Redesigning a minibinder against dynein light chain Tctex-type 1

The target, dynein light chain Tctex-type 1: MEEYHSGDEVAFSPDEASNAVKECIEGVIGGVDYNQNNVNQWTARIVEHSLTQLVKQGKPFKYIVNCAVMQKSGAGLHTANSCYWDTTTDGSCTVRWENRTMYCVVGVFAVAIAL

The starting minibinder, 67 residues long: MPKIKIIDKDDDIIATVKIDKDGELRIRVELKDKKRKRKAIIEQIIKDDGPAPVYVQVAEKYPDLKK

Backbone model:
């Protein structure tokens, strides 16, 4: 059994990050349908809130957050990441969220920094 | 073409966003943090098979480590 909690407080936790981001997405767009006039505001708010929550975790990372919002048009959503960095200290997660009218994809990339 | 906003407070990233002929949204971020001597290259690919418009924002933030 592998454990990913409590014993390594400074390591990137994909689960903690994903949960924080999902809550931010829900808070901004959870109750709305796609509207092109608002999407720019929504992406900005999702990114800002996500960064704020990630930093509050108190871990020594620089975060890079990408947010893309797309109107649903049928066939599905596919994502992939490629990272050239320090695989022993750096980490990432991707949150894929959807409702009836849109997708939201948030990529979180945590680059470890020295204290 | 997607609407793109890049926030780079420390002036240490280069970000490129494009959609290729196959409809793949490609976000490439190159980090060169001279102060902390960190370098990273990140590429994210997102594909939605529809013709819908896409909005993208890339941002970064350090934790506040001052005491």
């Amino acid at each position: 059994m592998e454990e990913y909690h409590s014993g390594d407080e400074v390591a990137f936790s994909p689960d903690e990050a994903s949960n924080a981001v999902k809550e931010c997405i829900e808070g901004v767009i959870g109750g709305v349908d796609y509207n092109q006039n608002n999407v720019n505001q929504w992406t900005a708010r999702i990114v800002e809130h996500s960064l704020t929550q990630l930093v509050k975790q108190g871990k020594p990372f620089k975060y890079i957050v990408n947010c893309a919002v797309m109107q649903k048009s049928g066939a599905g959503l596919h994502t992939a990441n490629s990272c050239y960095w320090d695989t022993t200290t750096d980490g990432s997660c991707t949150v894929r969220w959807e409702n009836r009218t849109m997708y939201c994809v948030v990529g979180v990339f945590a680059v470890a920094i020295a204290l | 073409m997607p609407k793109i906003k890049i926030i780079d407070k420390d002036d240490d990233i280069i970000a490129t966003v494009k959609i290729d002929k196959d409809g793949e949204l490609r976000i490439r971020v190159e980090l060169k943090d001279k102060k902390r001597k960190r370098k990273a290259i990140i590429e994210q690919i997102i594909k939605d098979d529809g013709p819908a418009p896409v909005y993208v924002q890339v941002a970064e933030k350090y934790p506040d480590l001052k005491k």

Two binder strands pair with the target, backbone to backbone. Strand 4 runs along target H78 to Y84, and strand 5 along target Y63 to V69, with side chains reaching a nearby helix. Hydrophobic binder residues cover target I64, F109 and V111, while binder D10, D12 and E60 surround target K62.

All structures and binding outcomes here are computational estimates, and none has been measured. Each variant is built on the working design, meaning the best one so far.

The first substitution is A59->P, in strand 5, and the predicted verdict is a loss. The alanine's backbone hydrogen-bonds to target V65, whereas the proline variant cannot be placed reliably on the target. Proline has no amide hydrogen, so it probably interrupts the strand pairing.

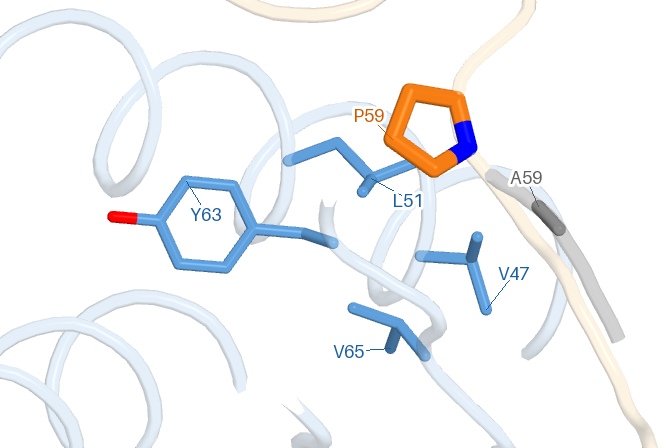
A59->P laid onto the earlier design's pose, with the old side chain gray, the new one orange and target V47, L51, Y63 and V65 blue. Only one of the repeated predictions is pictured each time, with dashes for its possible hydrogen bonds; only those that persist from model to model count as bonds in the text.

Judged against the working design, E60->L in strand 5 weakens predicted binding. A salt bridge to target K62 gives way to contact with target I64. Binder D12 also loses its bridge to that lysine, and binder Q57 its hydrogen bond to target A44, so the branched leucine may be unsettling its neighbors.

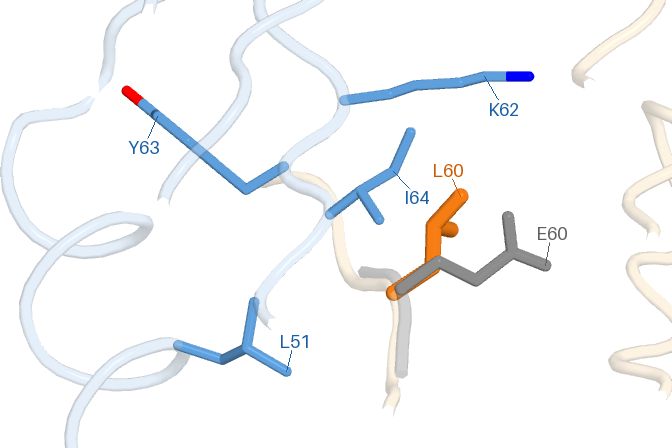
E60->L beside target L51, K62, Y63 and I64.

D10->P, R38->D, Q44->H and I45->T are made together, and the computed outcome is a decline. The loop substitutions at 10 and 38 remove salt bridges to target K62 and D90, though binder R36 takes over the latter. In strand 4, H44 and T45 keep the hydrogen bonds to target N66 and A80. No single substitution can be blamed.

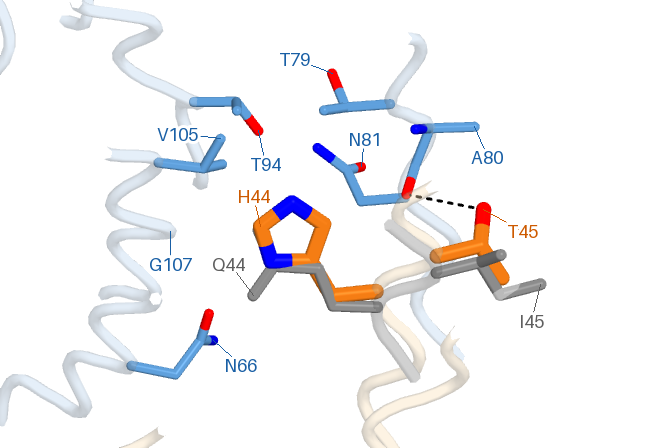
Q44->H and I45->T near target N66, A80, N81 and G107.

The variant combining R38->H, D49->R, Y62->K and P63->M is predicted to bind more tightly than the working design. Loop residue M63 lies against target G58, K59 and P60 and adds a backbone hydrogen bond to target F61, plausibly because it has the amide hydrogen that proline lacks. Binder R49 still touches target A75, position 62 loses its hydrogen bond to target K62, and binder R36 replaces R38 at target D90. The credit cannot be divided, and all four are carried forward.

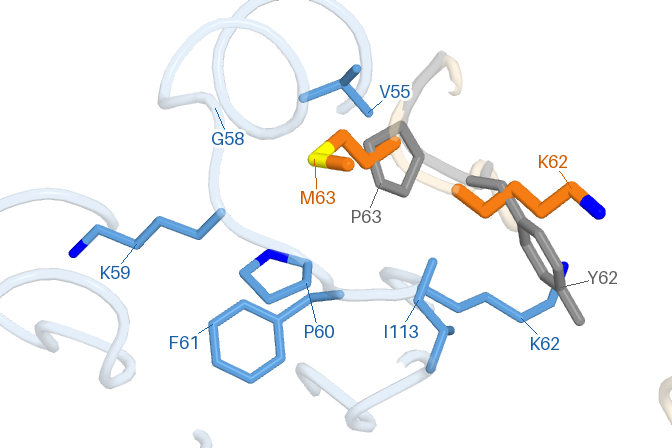
P63->M and Y62->K beside target G58, K59, P60, F61 and K62.

With Q57->K, the binder is expected to rank below the working design. Both strand 5 residues rest on target A44 and V47 and pair with target C67, so the contacts do not explain the drop. A charge may be unwelcome against this nonpolar patch of helix.

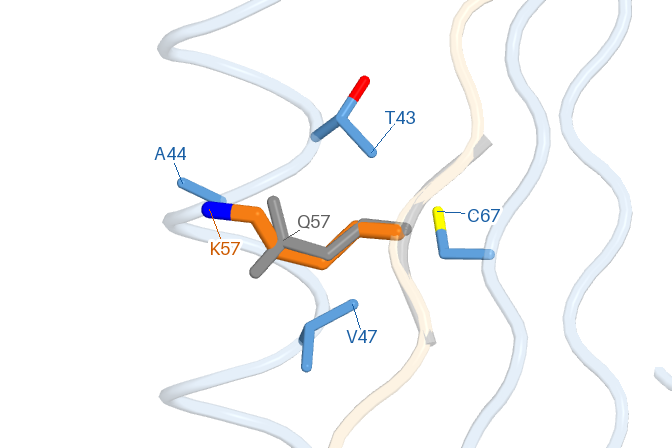
Q57->K among target T43, A44, V47 and C67.

Next come D12->N, H38->R, D48->S and R49->D, all in loops, and the predicted verdict is a loss. Binder D49 gains hydrogen bonds to target G76 and H78, while R38 and S48 only graze the surface. Binder positions 10 and 12 lose their salt bridges to target K62, as does R36 to target D90, which may outweigh the gains.

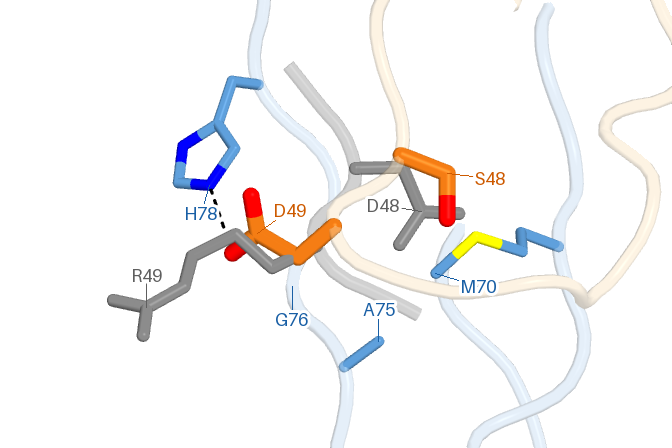
R49->D and D48->S near target M70, A75, G76 and H78.

Compared with the working design, the set E43->R, I45->Y, I46->L and M63->Q greatly diminishes predicted binding. In strand 4, R43 and Y45 keep their backbone pairing, but L46 only brushes target V105, where isoleucine sat snugly. Binder Q63 loses the backbone bond to target F61. Either loss could contribute, as could the charge reversal at 43.

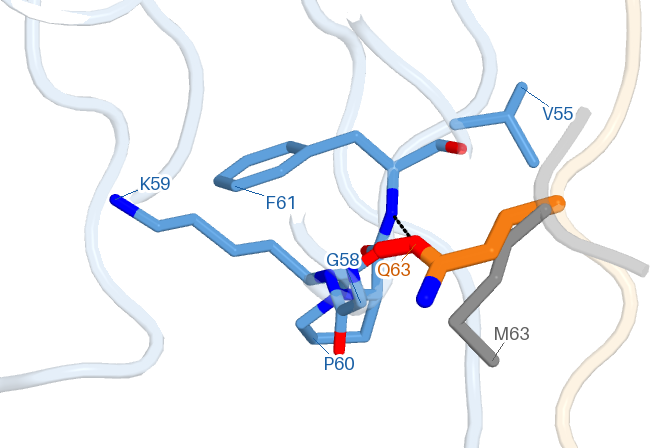
M63->Q beside target V55, G58, K59, P60 and F61.

The binder receives I13->M, V29->D, A40->G and A59->R, and the modelled outcome is a steep decline. Binder V29 had covered target I64, A40 had touched target V111, and A59 had paired with target V65; now no dependable bound arrangement emerges. Aspartate in a hydrophobic contact and flexible glycine in a strand are both suspects, though none of the four is isolated.

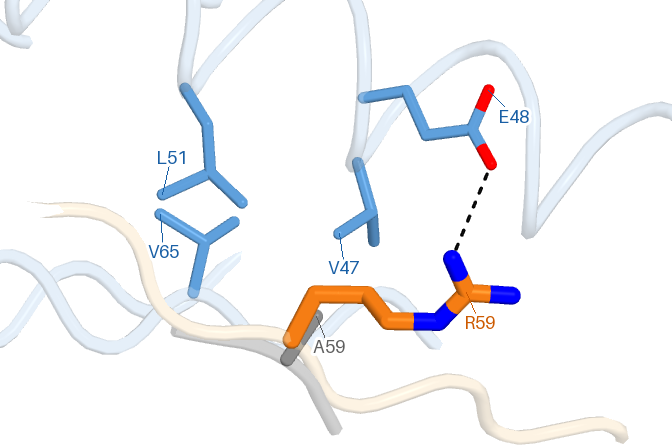
A59->R near target V47, E48, L51 and V65.

Taken alone, A59->K is predicted to bind less tightly than the working design. The lysine keeps the backbone bond to target V65, reaches target V47 and L51, and forms a salt bridge with target E48. Elsewhere, binder D12 and M63 lose some packing. A small side chain may simply fit better beside this helix, despite making fewer contacts.

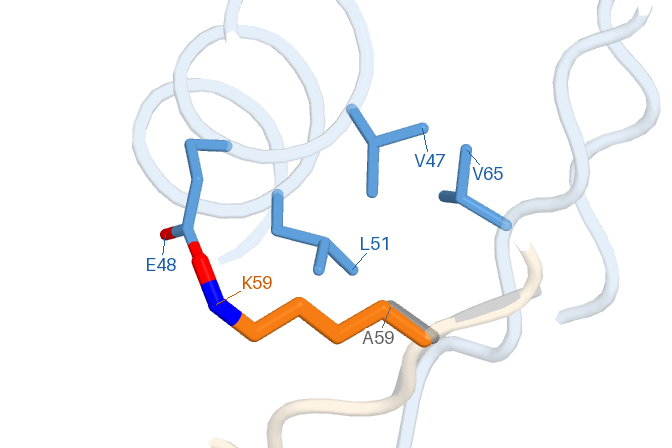
A59->K near target V47, E48, L51 and V65.

With Q44->T in strand 4, the binder ranks above the working design in the predictions. Threonine keeps the hydrogen bond to target N66 and adds one to target N81, linking both partner strands. Nearby packing shifts, with binder I42 gaining target I64 and C83 while a few other contacts lapse. A short, strand-favoring side chain with a hydroxyl seems to suit this polar spot, and T44 is kept.

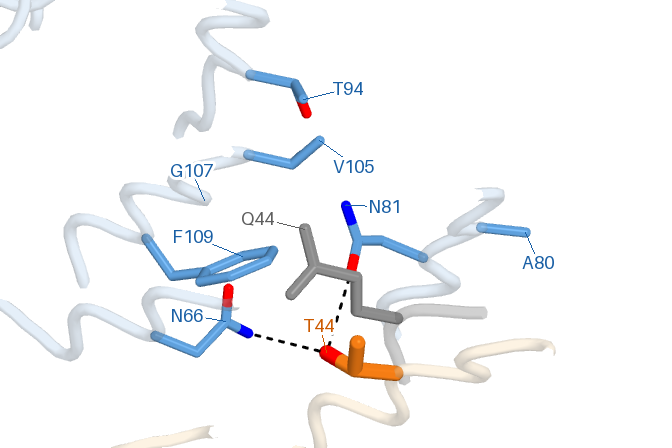
Q44->T among target N66, A80, N81 and F109.

For H38->R, Y55->Q, A59->P and L65->F together, the computed verdict is a heavy loss. Binder Y55 had leaned on target V39 and N40, and L65 on target I113 and L115, but this variant has no trustworthy placement. Proline at 59 had that effect on placement by itself, so it is a likely contributor.

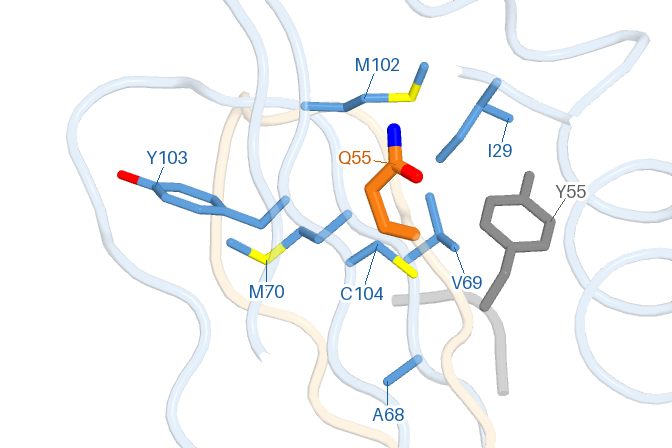
Y55->Q laid onto the earlier design's pose, near target A68, V69, M70 and Y103.

Judged against the working design, I45->M leaves predicted binding about the same, and isoleucine stays. Either residue holds target A80 through the strand 4 backbone, which suggests that the side chain matters less here.

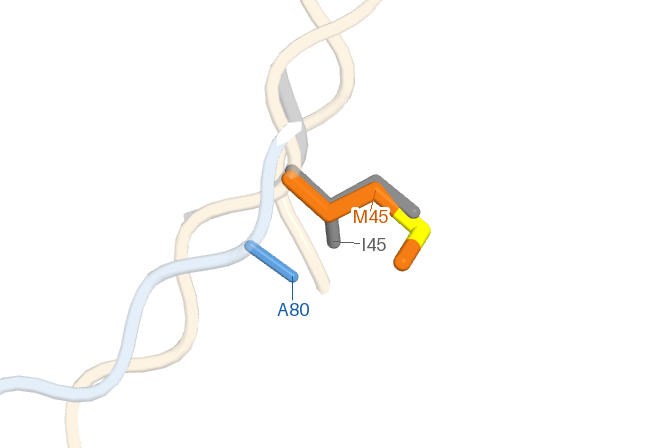
I45->M beside target A80.

Binder K62->W is made at the end of strand 5, and the predicted outcome is a decline. Tryptophan keeps the contact with the target's own K62 and adds one with target I113. These contacts do not account for the result.

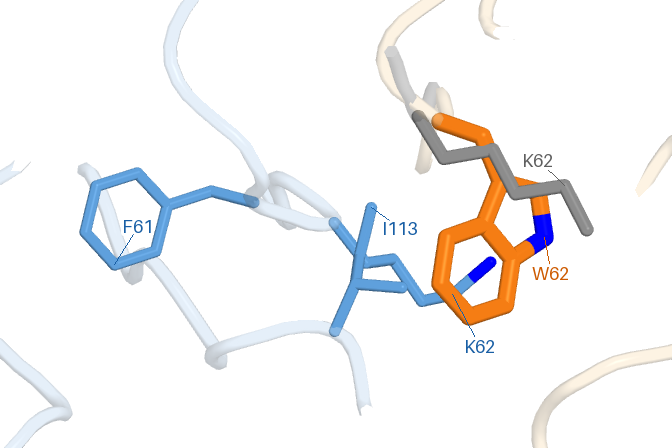
Binder K62->W beside target F61, K62 and I113.

On its own, E60->G is expected to bind about as tightly as the working design, and it is not adopted. Glycine gives up the salt bridge to target K62, but binder D8 forms one instead, which may compensate. Binder L65 also loses its contacts. This suggests that the earlier leucine suffered from more than a missing glutamate.

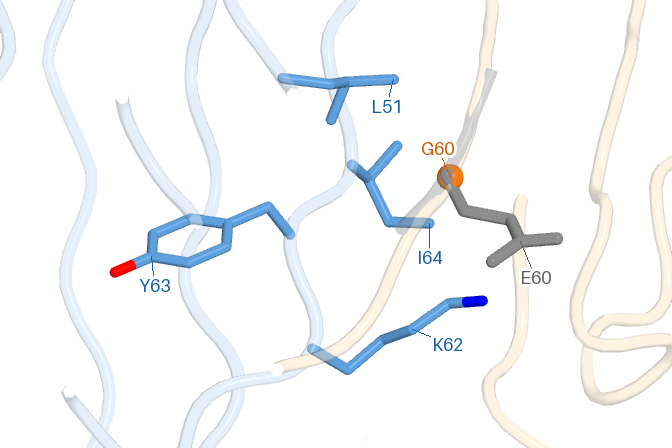
E60->G beside target L51, K62, Y63 and I64.

With I13->D in strand 2, the binder is predicted to rank far below the working design. Neither residue makes consistent contact with the target, so the interface offers no explanation. Perhaps isoleucine supports the binder's own fold in a way that aspartate, charged and poor at forming strands, cannot.

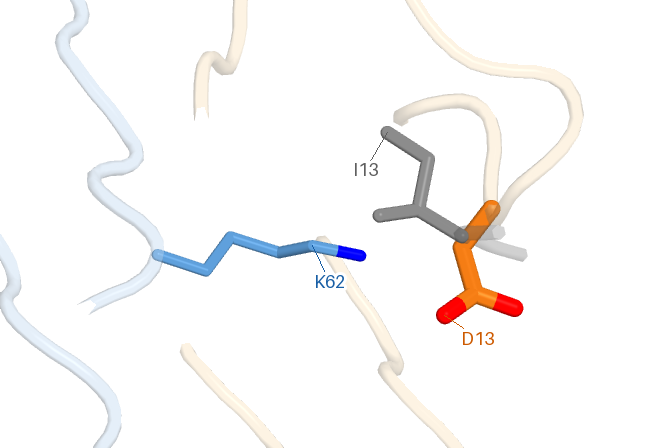
I13->D with target K62.

For D48->T, in the loop after strand 4, the predicted verdict is a gain. Aspartate only skimmed target M70, whereas threonine settles against it and hydrogen-bonds to the backbone of target G76. Its methyl and hydroxyl groups plausibly serve the nonpolar and polar partners at once, and T48 is kept.

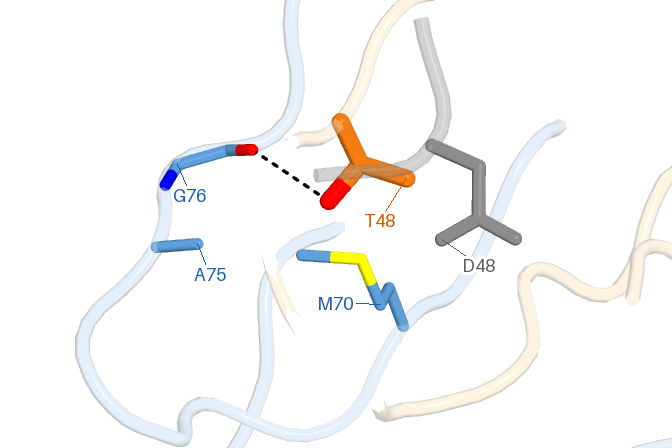
D48->T beside target M70, A75 and G76.

The best design carries R38->H, Q44->T, D48->T, D49->R, Y62->K and P63->M. It has a confidently modelled interface and is predicted to bind far better than the start.

Its sequence: MPKIKIIDKDDDIIATVKIDKDGELRIRVELKDKKRKHKAIIETIIKTRGPAPVYVQVAEKKMDLKK

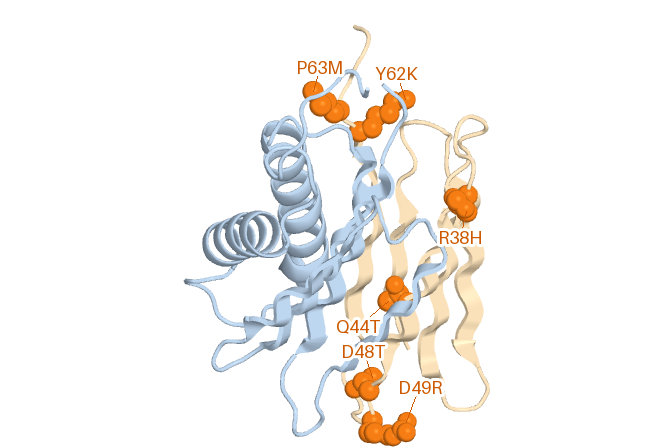
The final complex, with the target pale blue, the binder pale orange and side chains that differ from the start as orange spheres.

Against this target, the predictions favor uninterrupted backbone pairing, through binder positions 41, 43, 45 and 47 on one side and 55, 57, 59, 61 and 63 on the other. They favor threonine at 44, between target N66 and N81, and at 48, against target M70 and G76. Alanine beats lysine and proline at 59, glutamine beats lysine at 57, and methionine at 63 is supported only as part of a group. The favored design also keeps hydrophobic V29, L31 and I42 over the target's sheet, acidic residues near target K62 and an arginine at target D90.

The predictions argue against proline within a paired strand, leucine at binder position 60, tryptophan at 62 and aspartate at 13, even though that last position makes no steady contact with the target.